Mutating an antibody against a Sphingopyxis DUF1971 protein

The target is the DUF1971 domain-containing protein from Sphingopyxis: MRGARLPDDCAAYRRLGPFTTATLPPGLLRAHALKPGCCGLATIAAGHIGIVWEDAPDRSIRLGAGDNIVIAPERRHHIAVDGEFTLEIGLNRQSESAVVESAAAKA

The starting antibody Fv, numbered sequentially along each chain, is: VH: EVQLVESGGGLVQPGGSLRLSCAASGFTFSSYYMTWVRQAPGKGLEWVSYIRPSGKYSYYADSVKGRFTISRDNSKNTLYLQMNSLRAEDTAVYYCARISVTPRKWASDVWGQGTLVTVSS VL: DIQMTQSPSSLSASVGDRVTITCQASQDIDRGLNWYQQKPGKAPKLLIYDASSLQTGVPSRFSGSGSGTDFTFTISSLQPEDIATYYCQQVWYNPLTFGQGTKVEIK

Predicted structure:
Amino acid sequence: MRGARLPDDCAAYRRLGPFTTATLPPGLLRAHALKPGCCGLATIAAGHIGIVWEDAPDRSIRLGAGDNIVIAPERRHHIAVDGEFTLEIGLNRQSESAVVESAAAKA
Amino acid sequence: EVQLVESGGGLVQPGGSLRLSCAASGFTFSSYYMTWVRQAPGKGLEWVSYIRPSGKYSYYADSVKGRFTISRDNSKNTLYLQMNSLRAEDTAVYYCARISVTPRKWASDVWGQGTLVTVSS
Amino acid sequence: DIQMTQSPSSLSASVGDRVTITCQASQDIDRGLNWYQQKPGKAPKLLIYDASSLQTGVPSRFSGSGSGTDFTFTISSLQPEDIATYYCQQVWYNPLTFGQGTKVEIK
């Protein structure tokens, strides 16, 4: 989702990356999900990536430089690599949520 | 039918070099990640390196960075490990393995039988 | 780097016993964990991938469970041919670290 916004009650608490084609952790290529109460803001600084939703793979989206997308808590997904890229991930927490960080959050 | 066969192991002095080969057959070699895993005598498994299908990106354990180079020749269905500046602690059986990679799998599901490298004065 | 700690380092059990081996990751690795069997003098063999998925051709007495940091491998009824060393491996972060192994013997 280009130009996506976090829910109003989310606050950034951790930044991951930047990741390049060369440095992307293997885990992000696997189907995974963020913990309850944790959402991700993925920002493409350069190149392209795909985000594949495991519950709706026909609604997979290709993102390019300047695009961002919000990844909802607990929604299973994986990154599809198609060429060179630079990706940044911001992890964000709703203020009242108990947070158990996902494996992606700890990358 | 799917098979990996390592070769090139042997005795070498510290500081020496050795090149390992792994011949693949029975699958589309160019579609798979490939890896080297070693095991020192009486010890556990240690991941050494892996390389992506295209050969463009490779990754190394800290213990071998700068000394070992993984490469592949997809036209010959062959994986290589060039080992330079060898040390006694590099003494091990070296396995090549195929890594199957999907969203639900990242796993070494085919292994060779290994080739022994001994680094000794 | 992710440290993988297996417990126990060794065990002896009788044929027919239930055997449990644990593996703990130093960071959350989601389900990025494999289990391998290595018989003396042989190459490792993949048994379980994605924490709980049984590799093709592997007997159903082998199973795996867990996610995050705590993982369990179970042999429901130990057979004489299960004498081996068992290794977990995390595959979320480079370097792709193995546990130190658990040697299983028959009493």

Every structure and outcome here comes from prediction, and no affinity has been measured.

Q: What happens with heavy-chain Tyr50Glu, in CDR-H2?

A: The variant is far inferior by the score, so the starting design remains the incumbent. Tyr50 only grazes target Pro26, yet with glutamate the complex cannot be modelled reliably. So faint a contact does not explain this, though the ring may support the surrounding antibody loops.

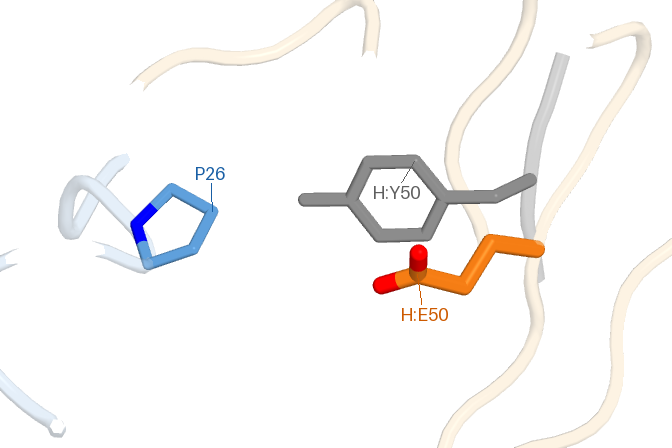
Heavy-chain Tyr50Glu beside target Pro26, with the old side chain gray, the new one orange and target residues blue. Throughout, dashed lines are the polar contacts of just the one model drawn; the text goes by what most predictions agree on, which may be fewer bonds.

Q: How does light-chain Trp92Tyr, in CDR-L3, compare?

A: It ties in silico and is not kept. Tyrosine preserves the packing and backbone hydrogen bond with target Gly27 but gives up tryptophan's packing on target His32 and Ala103. Light-chain Asp30 gains a hydrogen bond to the target Ala33 backbone and a salt bridge to target Arg76, and light-chain Tyr93 meets target Pro25, while light-chain Arg31 loses its hydrogen bond to target Arg30. Gains and losses seem to cancel.

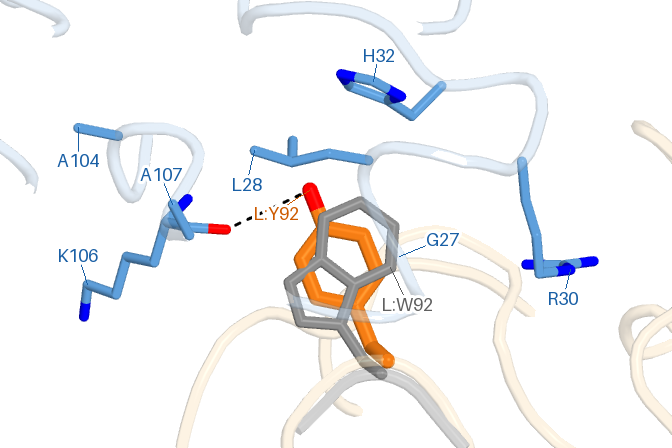
Light-chain Trp92Tyr near target Gly27, Leu28 and His32.

Q: What about light-chain Trp92Phe?

A: This mutation is predicted to boost binding, and the variant becomes the incumbent. Phenylalanine keeps the contacts with target Gly27 and His32 and trades Ala103 for Leu28. The neighboring gains seen with tyrosine recur, without the loss at light-chain Arg31. A compact ring with no polar group probably suits the nonpolar helical patch at target Gly27 and Leu28.

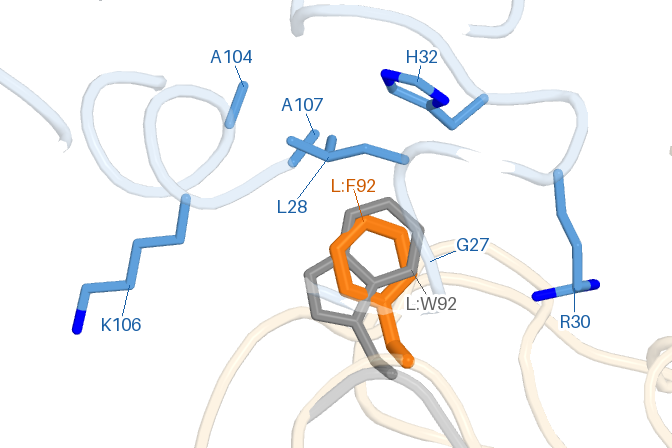
Light-chain Trp92Phe near target Gly27, Leu28 and His32.

Q: What does heavy-chain Arg52Lys do in CDR-H2?

A: The modelled interaction is about unchanged, and arginine stays. Arg52 hydrogen-bonds to the backbone of target Thr21, whereas lysine merely brushes that residue. This bond apparently contributes little.

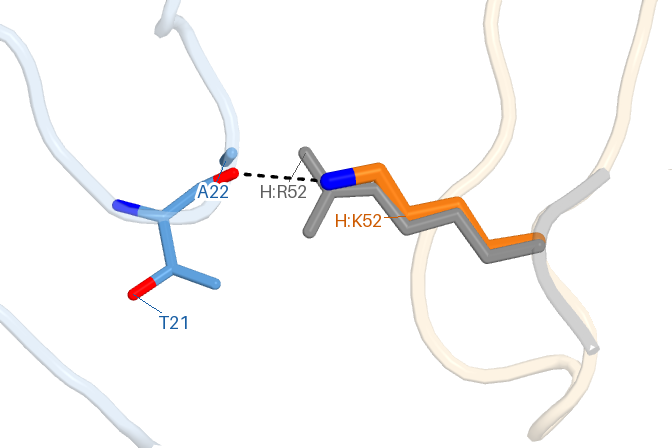
Heavy-chain Arg52Lys beside target Thr21 and Ala22.

Q: How does heavy-chain Trp106Phe fare together with light-chain Asn94His and Pro95Ser?

A: The variant outperforms in silico and takes over as incumbent. In CDR-H3, Phe106 keeps tryptophan's packing on target Pro26 and adds Arg30. In CDR-L3, Asn94 packs only on target Pro26, while His94 also lies against Thr23 and Pro25 and hydrogen-bonds to the backbone of Thr23 and Leu24. Position 95 makes no lasting contact either way.

Light-chain Asp50 loses its salt bridge to target Arg30, light-chain Phe92 and Tyr93 shed some packing, and light-chain Arg31 nears the like-charged target Arg76. Histidine's polar ring plausibly suits the target loop's exposed backbone, but no single mutation can be credited.

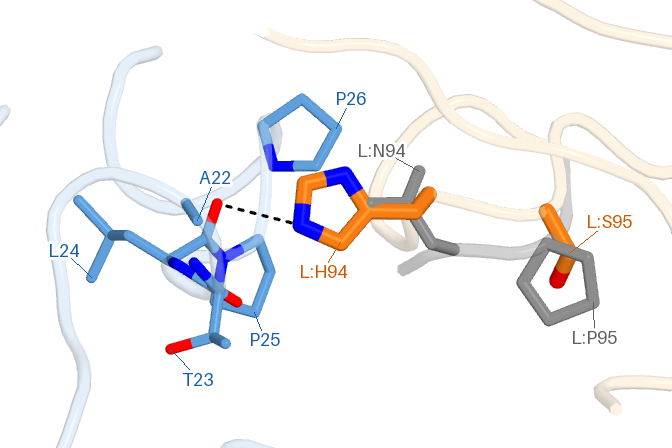
Light-chain Asn94His and Pro95Ser along target Ala22 to Pro26.

Q: What follows from heavy-chain Val101Glu with light-chain Gln27Trp and Phe92Gly?

A: The variant is much less likely to bind, by the model, and is dropped. No trustworthy complex emerges. In the incumbent, Val101 in CDR-H3 skims target Arg30, Gln27 in CDR-L1 has no stable contact, and Phe92 rests on target Gly27 and Leu28. Removing that ring is a plausible cause, though it is not isolated.

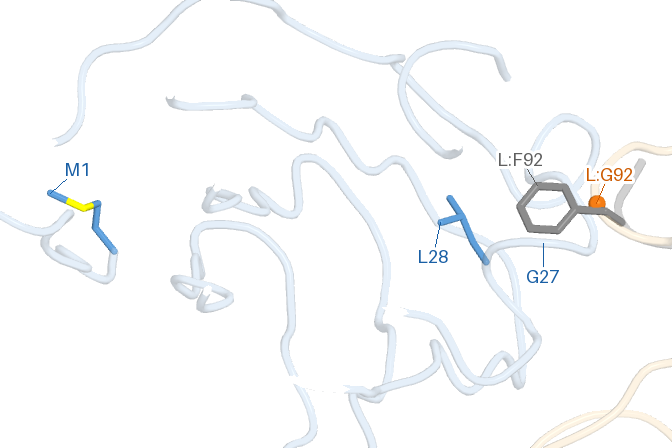
Light-chain Phe92Gly near target Gly27 and Leu28.

Q: And heavy-chain Tyr57Asn with light-chain Asp30Ile and Phe92Gly?

A: These are predicted to diminish binding greatly, so the incumbent stands. The model finds no dependable arrangement. Besides removing the Phe92 ring, the variant replaces Tyr57 in CDR-H2, which packs on target Thr21 and Ala22 and hydrogen-bonds to Glu84. Isoleucine also cannot make the polar bonds of Asp30 in CDR-L1 with target Ala33 and Arg76. Any of these losses could matter.

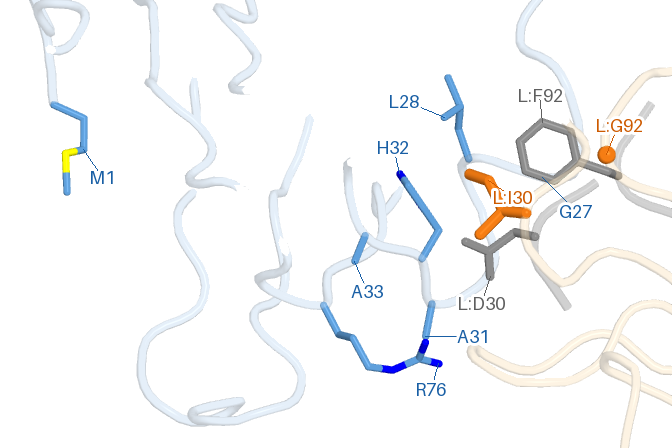
Light-chain Asp30Ile and Phe92Gly near target Gly27, Leu28, His32, Ala33 and Arg76.

Q: What is the effect of light-chain Tyr93Asn, in CDR-L3?

A: The modelled interaction gets much weaker, and tyrosine stays. Tyr93 lightly touches target Pro26, and asparagine lightly touches Pro25 and Pro26. Light-chain Arg31 and Asp50 even regain their bonds to target Arg30, so the contacts leave the drop unexplained.

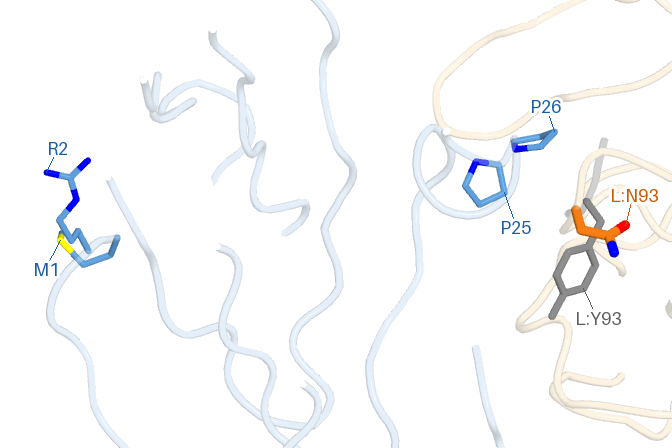
Light-chain Tyr93Asn beside target Pro25 and Pro26.

Q: How does light-chain Phe92Trp fare in the present incumbent?

A: It is inferior by the score and is not adopted. Tryptophan keeps the contacts with target Gly27 and Leu28 and adds His32, and light-chain Asp50 again pairs with target Arg30. Despite those additions, phenylalanine comes out ahead of tryptophan in both backgrounds, suggesting that the smaller ring fits more comfortably.

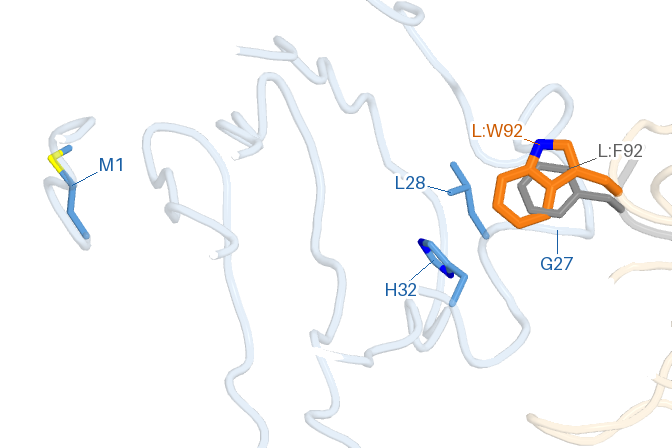
Light-chain Phe92Trp near target Gly27, Leu28 and His32.

Q: What if heavy-chain Val101Thr joins light-chain Phe92Trp and Tyr93Phe?

A: The variant underperforms heavily in silico and is set aside. Thr101 loses valine's faint contact with target Arg30, Trp92 adds His32, and Phe93 still grazes Pro26. Some packing appears elsewhere, but heavy-chain Pro103 loses its backbone hydrogen bond with target Ala31 and its packing on His78, and light-chain Asp30 loses its bond to target Ala33. These losses may compound the known cost of Trp92.

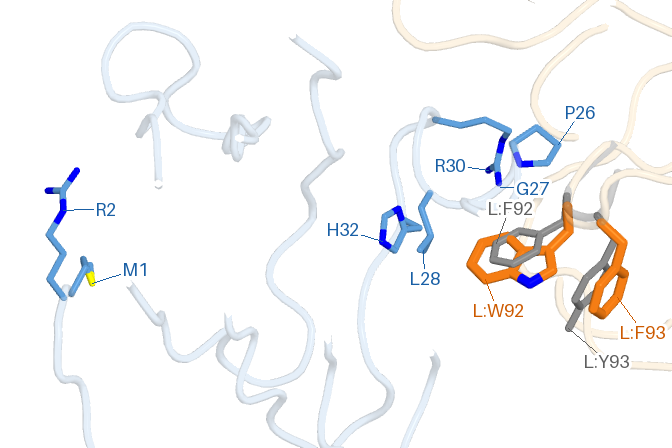
Light-chain Phe92Trp and Tyr93Phe near target Pro26, Gly27, Leu28 and His32.

Q: What if heavy-chain Arg104Gly accompanies light-chain Phe92Trp and Tyr93Phe instead?

A: This variant is far inferior by the score, leaving the incumbent in place. Arg104 in CDR-H3 packs on target Ala31 and forms a salt bridge with Glu54, and glycine does neither. Trp92 and Phe93 behave as before. Light-chain Asp30 loses its bonds to target Ala33 and Arg76, although light-chain bonds to target Arg30 return. The damage cannot be assigned to one mutation.

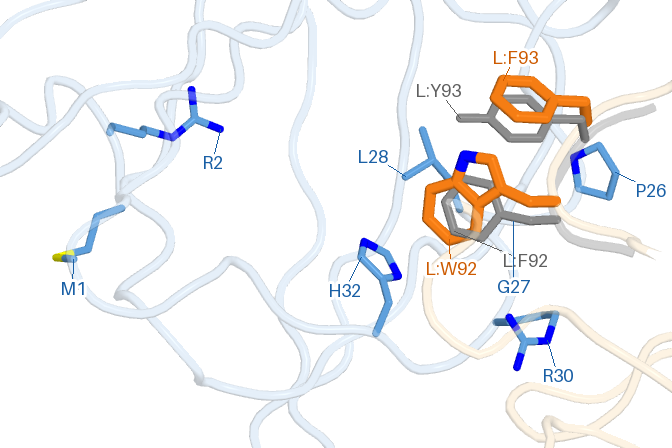
Light-chain Phe92Trp and Tyr93Phe near target Pro26, Leu28, Arg30 and His32.

Q: How do heavy-chain Val101Ile and Pro103Leu perform with light-chain Asp28Pro?

A: The modelled interaction weakens sharply, and none is kept. Ile101 loses touch with target Arg30, while Leu103 preserves proline's contacts with target Ala31 and His78. Proline at light-chain 28, in CDR-L1, removes the salt bridge to target Lys35, and heavy-chain Arg104 loses its bridge to target Glu54. The missing charge pairs may account for the decline.

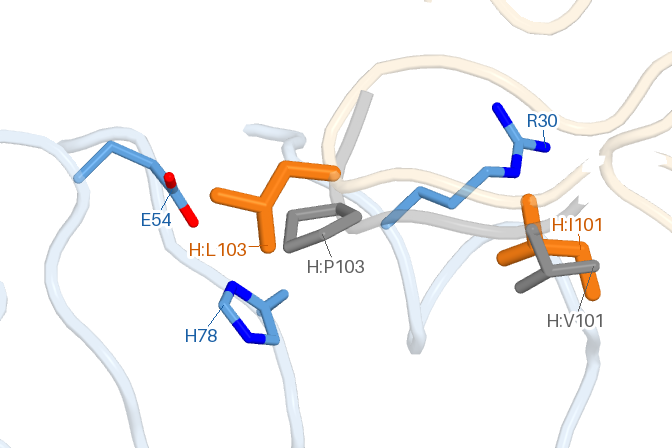
Heavy-chain Pro103Leu and Val101Ile near target Arg30, Glu54 and His78.

Q: What comes of heavy-chain Lys105Glu, in CDR-H3?

A: It is predicted to diminish binding severely, so lysine stays. Both side chains only skim target Arg30, and light-chain Asp50 regains its salt bridge to that residue. An acid near arginine might seem attractive, and the contacts do not reveal why it fares so poorly.

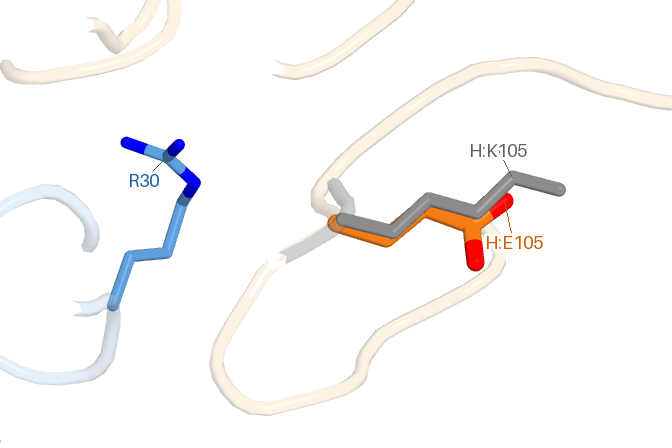
Heavy-chain Lys105Glu beside target Arg30.

Q: What does light-chain Gly32Ser do in CDR-L1?

A: The variant is superior by the score and becomes the incumbent. Glycine makes no lasting contact, whereas serine lightly meets target Gly27 and Arg30, and light-chain Phe92 gains packing on target Pro25. The small side chain may fill a gap or steady the neighboring ring.

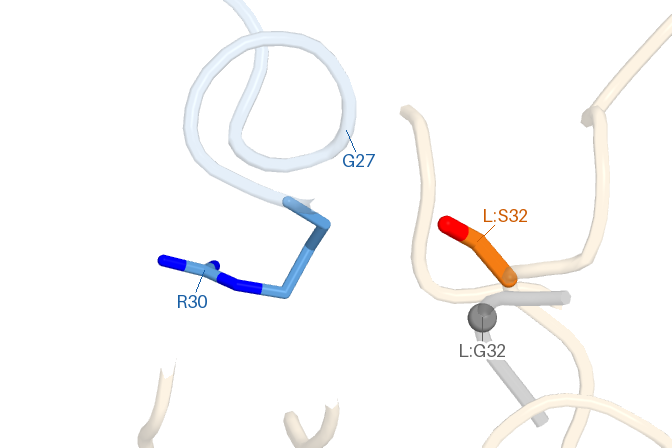
Light-chain Gly32Ser beside target Gly27 and Arg30.

Q: How does heavy-chain Arg104Val compare?

A: It is less likely to bind, by the model, and arginine stays. Packing on target Ala31 and the salt bridge to Glu54 give way to glancing contacts with Arg30 and Ala31. Valine is presumably too short and nonpolar to engage the glutamate.

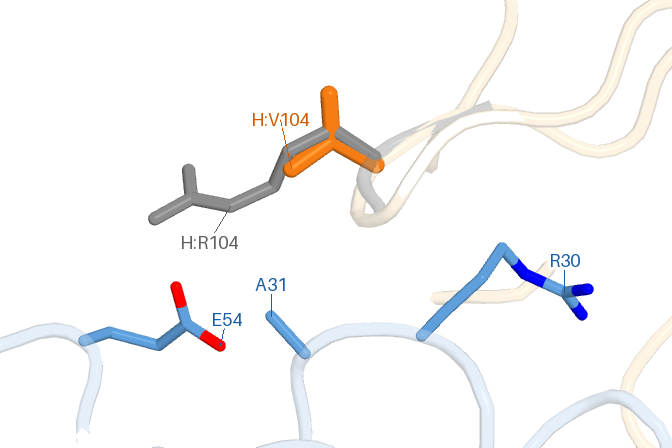
Heavy-chain Arg104Val near target Arg30, Ala31 and Glu54.

Q: How does heavy-chain Arg104Tyr compare?

A: It scores about level with the incumbent, which is retained. Tyrosine packs on target Ala31 and Glu54 and replaces the salt bridge with a hydrogen bond to Glu54. Taken with valine, this suggests that reach and a hydrogen-bond donor matter more here than positive charge.

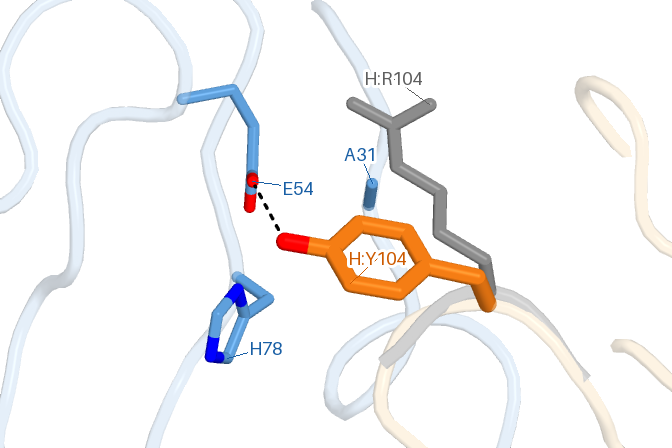
Heavy-chain Arg104Tyr near target Ala31, Glu54 and His78.

The best design carries heavy-chain Trp106Phe and light-chain Gly32Ser, Trp92Phe, Asn94His and Pro95Ser. It is far superior to the start by the score, and its interface is predicted with confidence.

Its sequence is: VH: EVQLVESGGGLVQPGGSLRLSCAASGFTFSSYYMTWVRQAPGKGLEWVSYIRPSGKYSYYADSVKGRFTISRDNSKNTLYLQMNSLRAEDTAVYYCARISVTPRKFASDVWGQGTLVTVSS VL: DIQMTQSPSSLSASVGDRVTITCQASQDIDRSLNWYQQKPGKAPKLLIYDASSLQTGVPSRFSGSGSGTDFTFTISSLQPEDIATYYCQQVFYHSLTFGQGTKVEIK

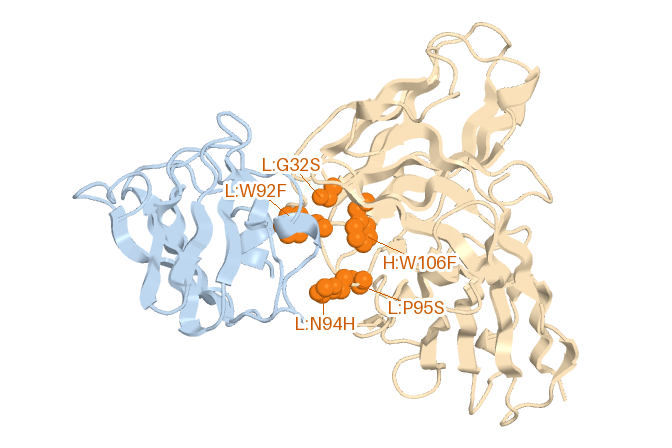
The whole final complex, with the target pale blue, the antibody pale orange and side chains that differ from the start as orange spheres.

The predictions favor a binder that covers target Thr23 to Arg30 with rings: phenylalanine at light-chain 92 over tryptophan or tyrosine, along with light-chain His94 and heavy-chain Phe106, which were tested only jointly with light-chain Ser95. Serine is preferred to glycine at light-chain 32. Around this center, they favor a long hydrogen-bond donor, arginine or tyrosine, at heavy-chain 104 facing target Glu54.

The best model also pairs light-chain Asp28 and Asp30 with target Lys35 and Arg76, and sets heavy-chain Tyr57 and Pro103 against target Ala22 and Ala31, respectively. These were changed only in combinations, all of which scored far lower. The predictions argue against glutamate at heavy-chain 50 or 105, valine at heavy-chain 104 and asparagine at light-chain 93, and both variants with glycine at light-chain 92 fare badly.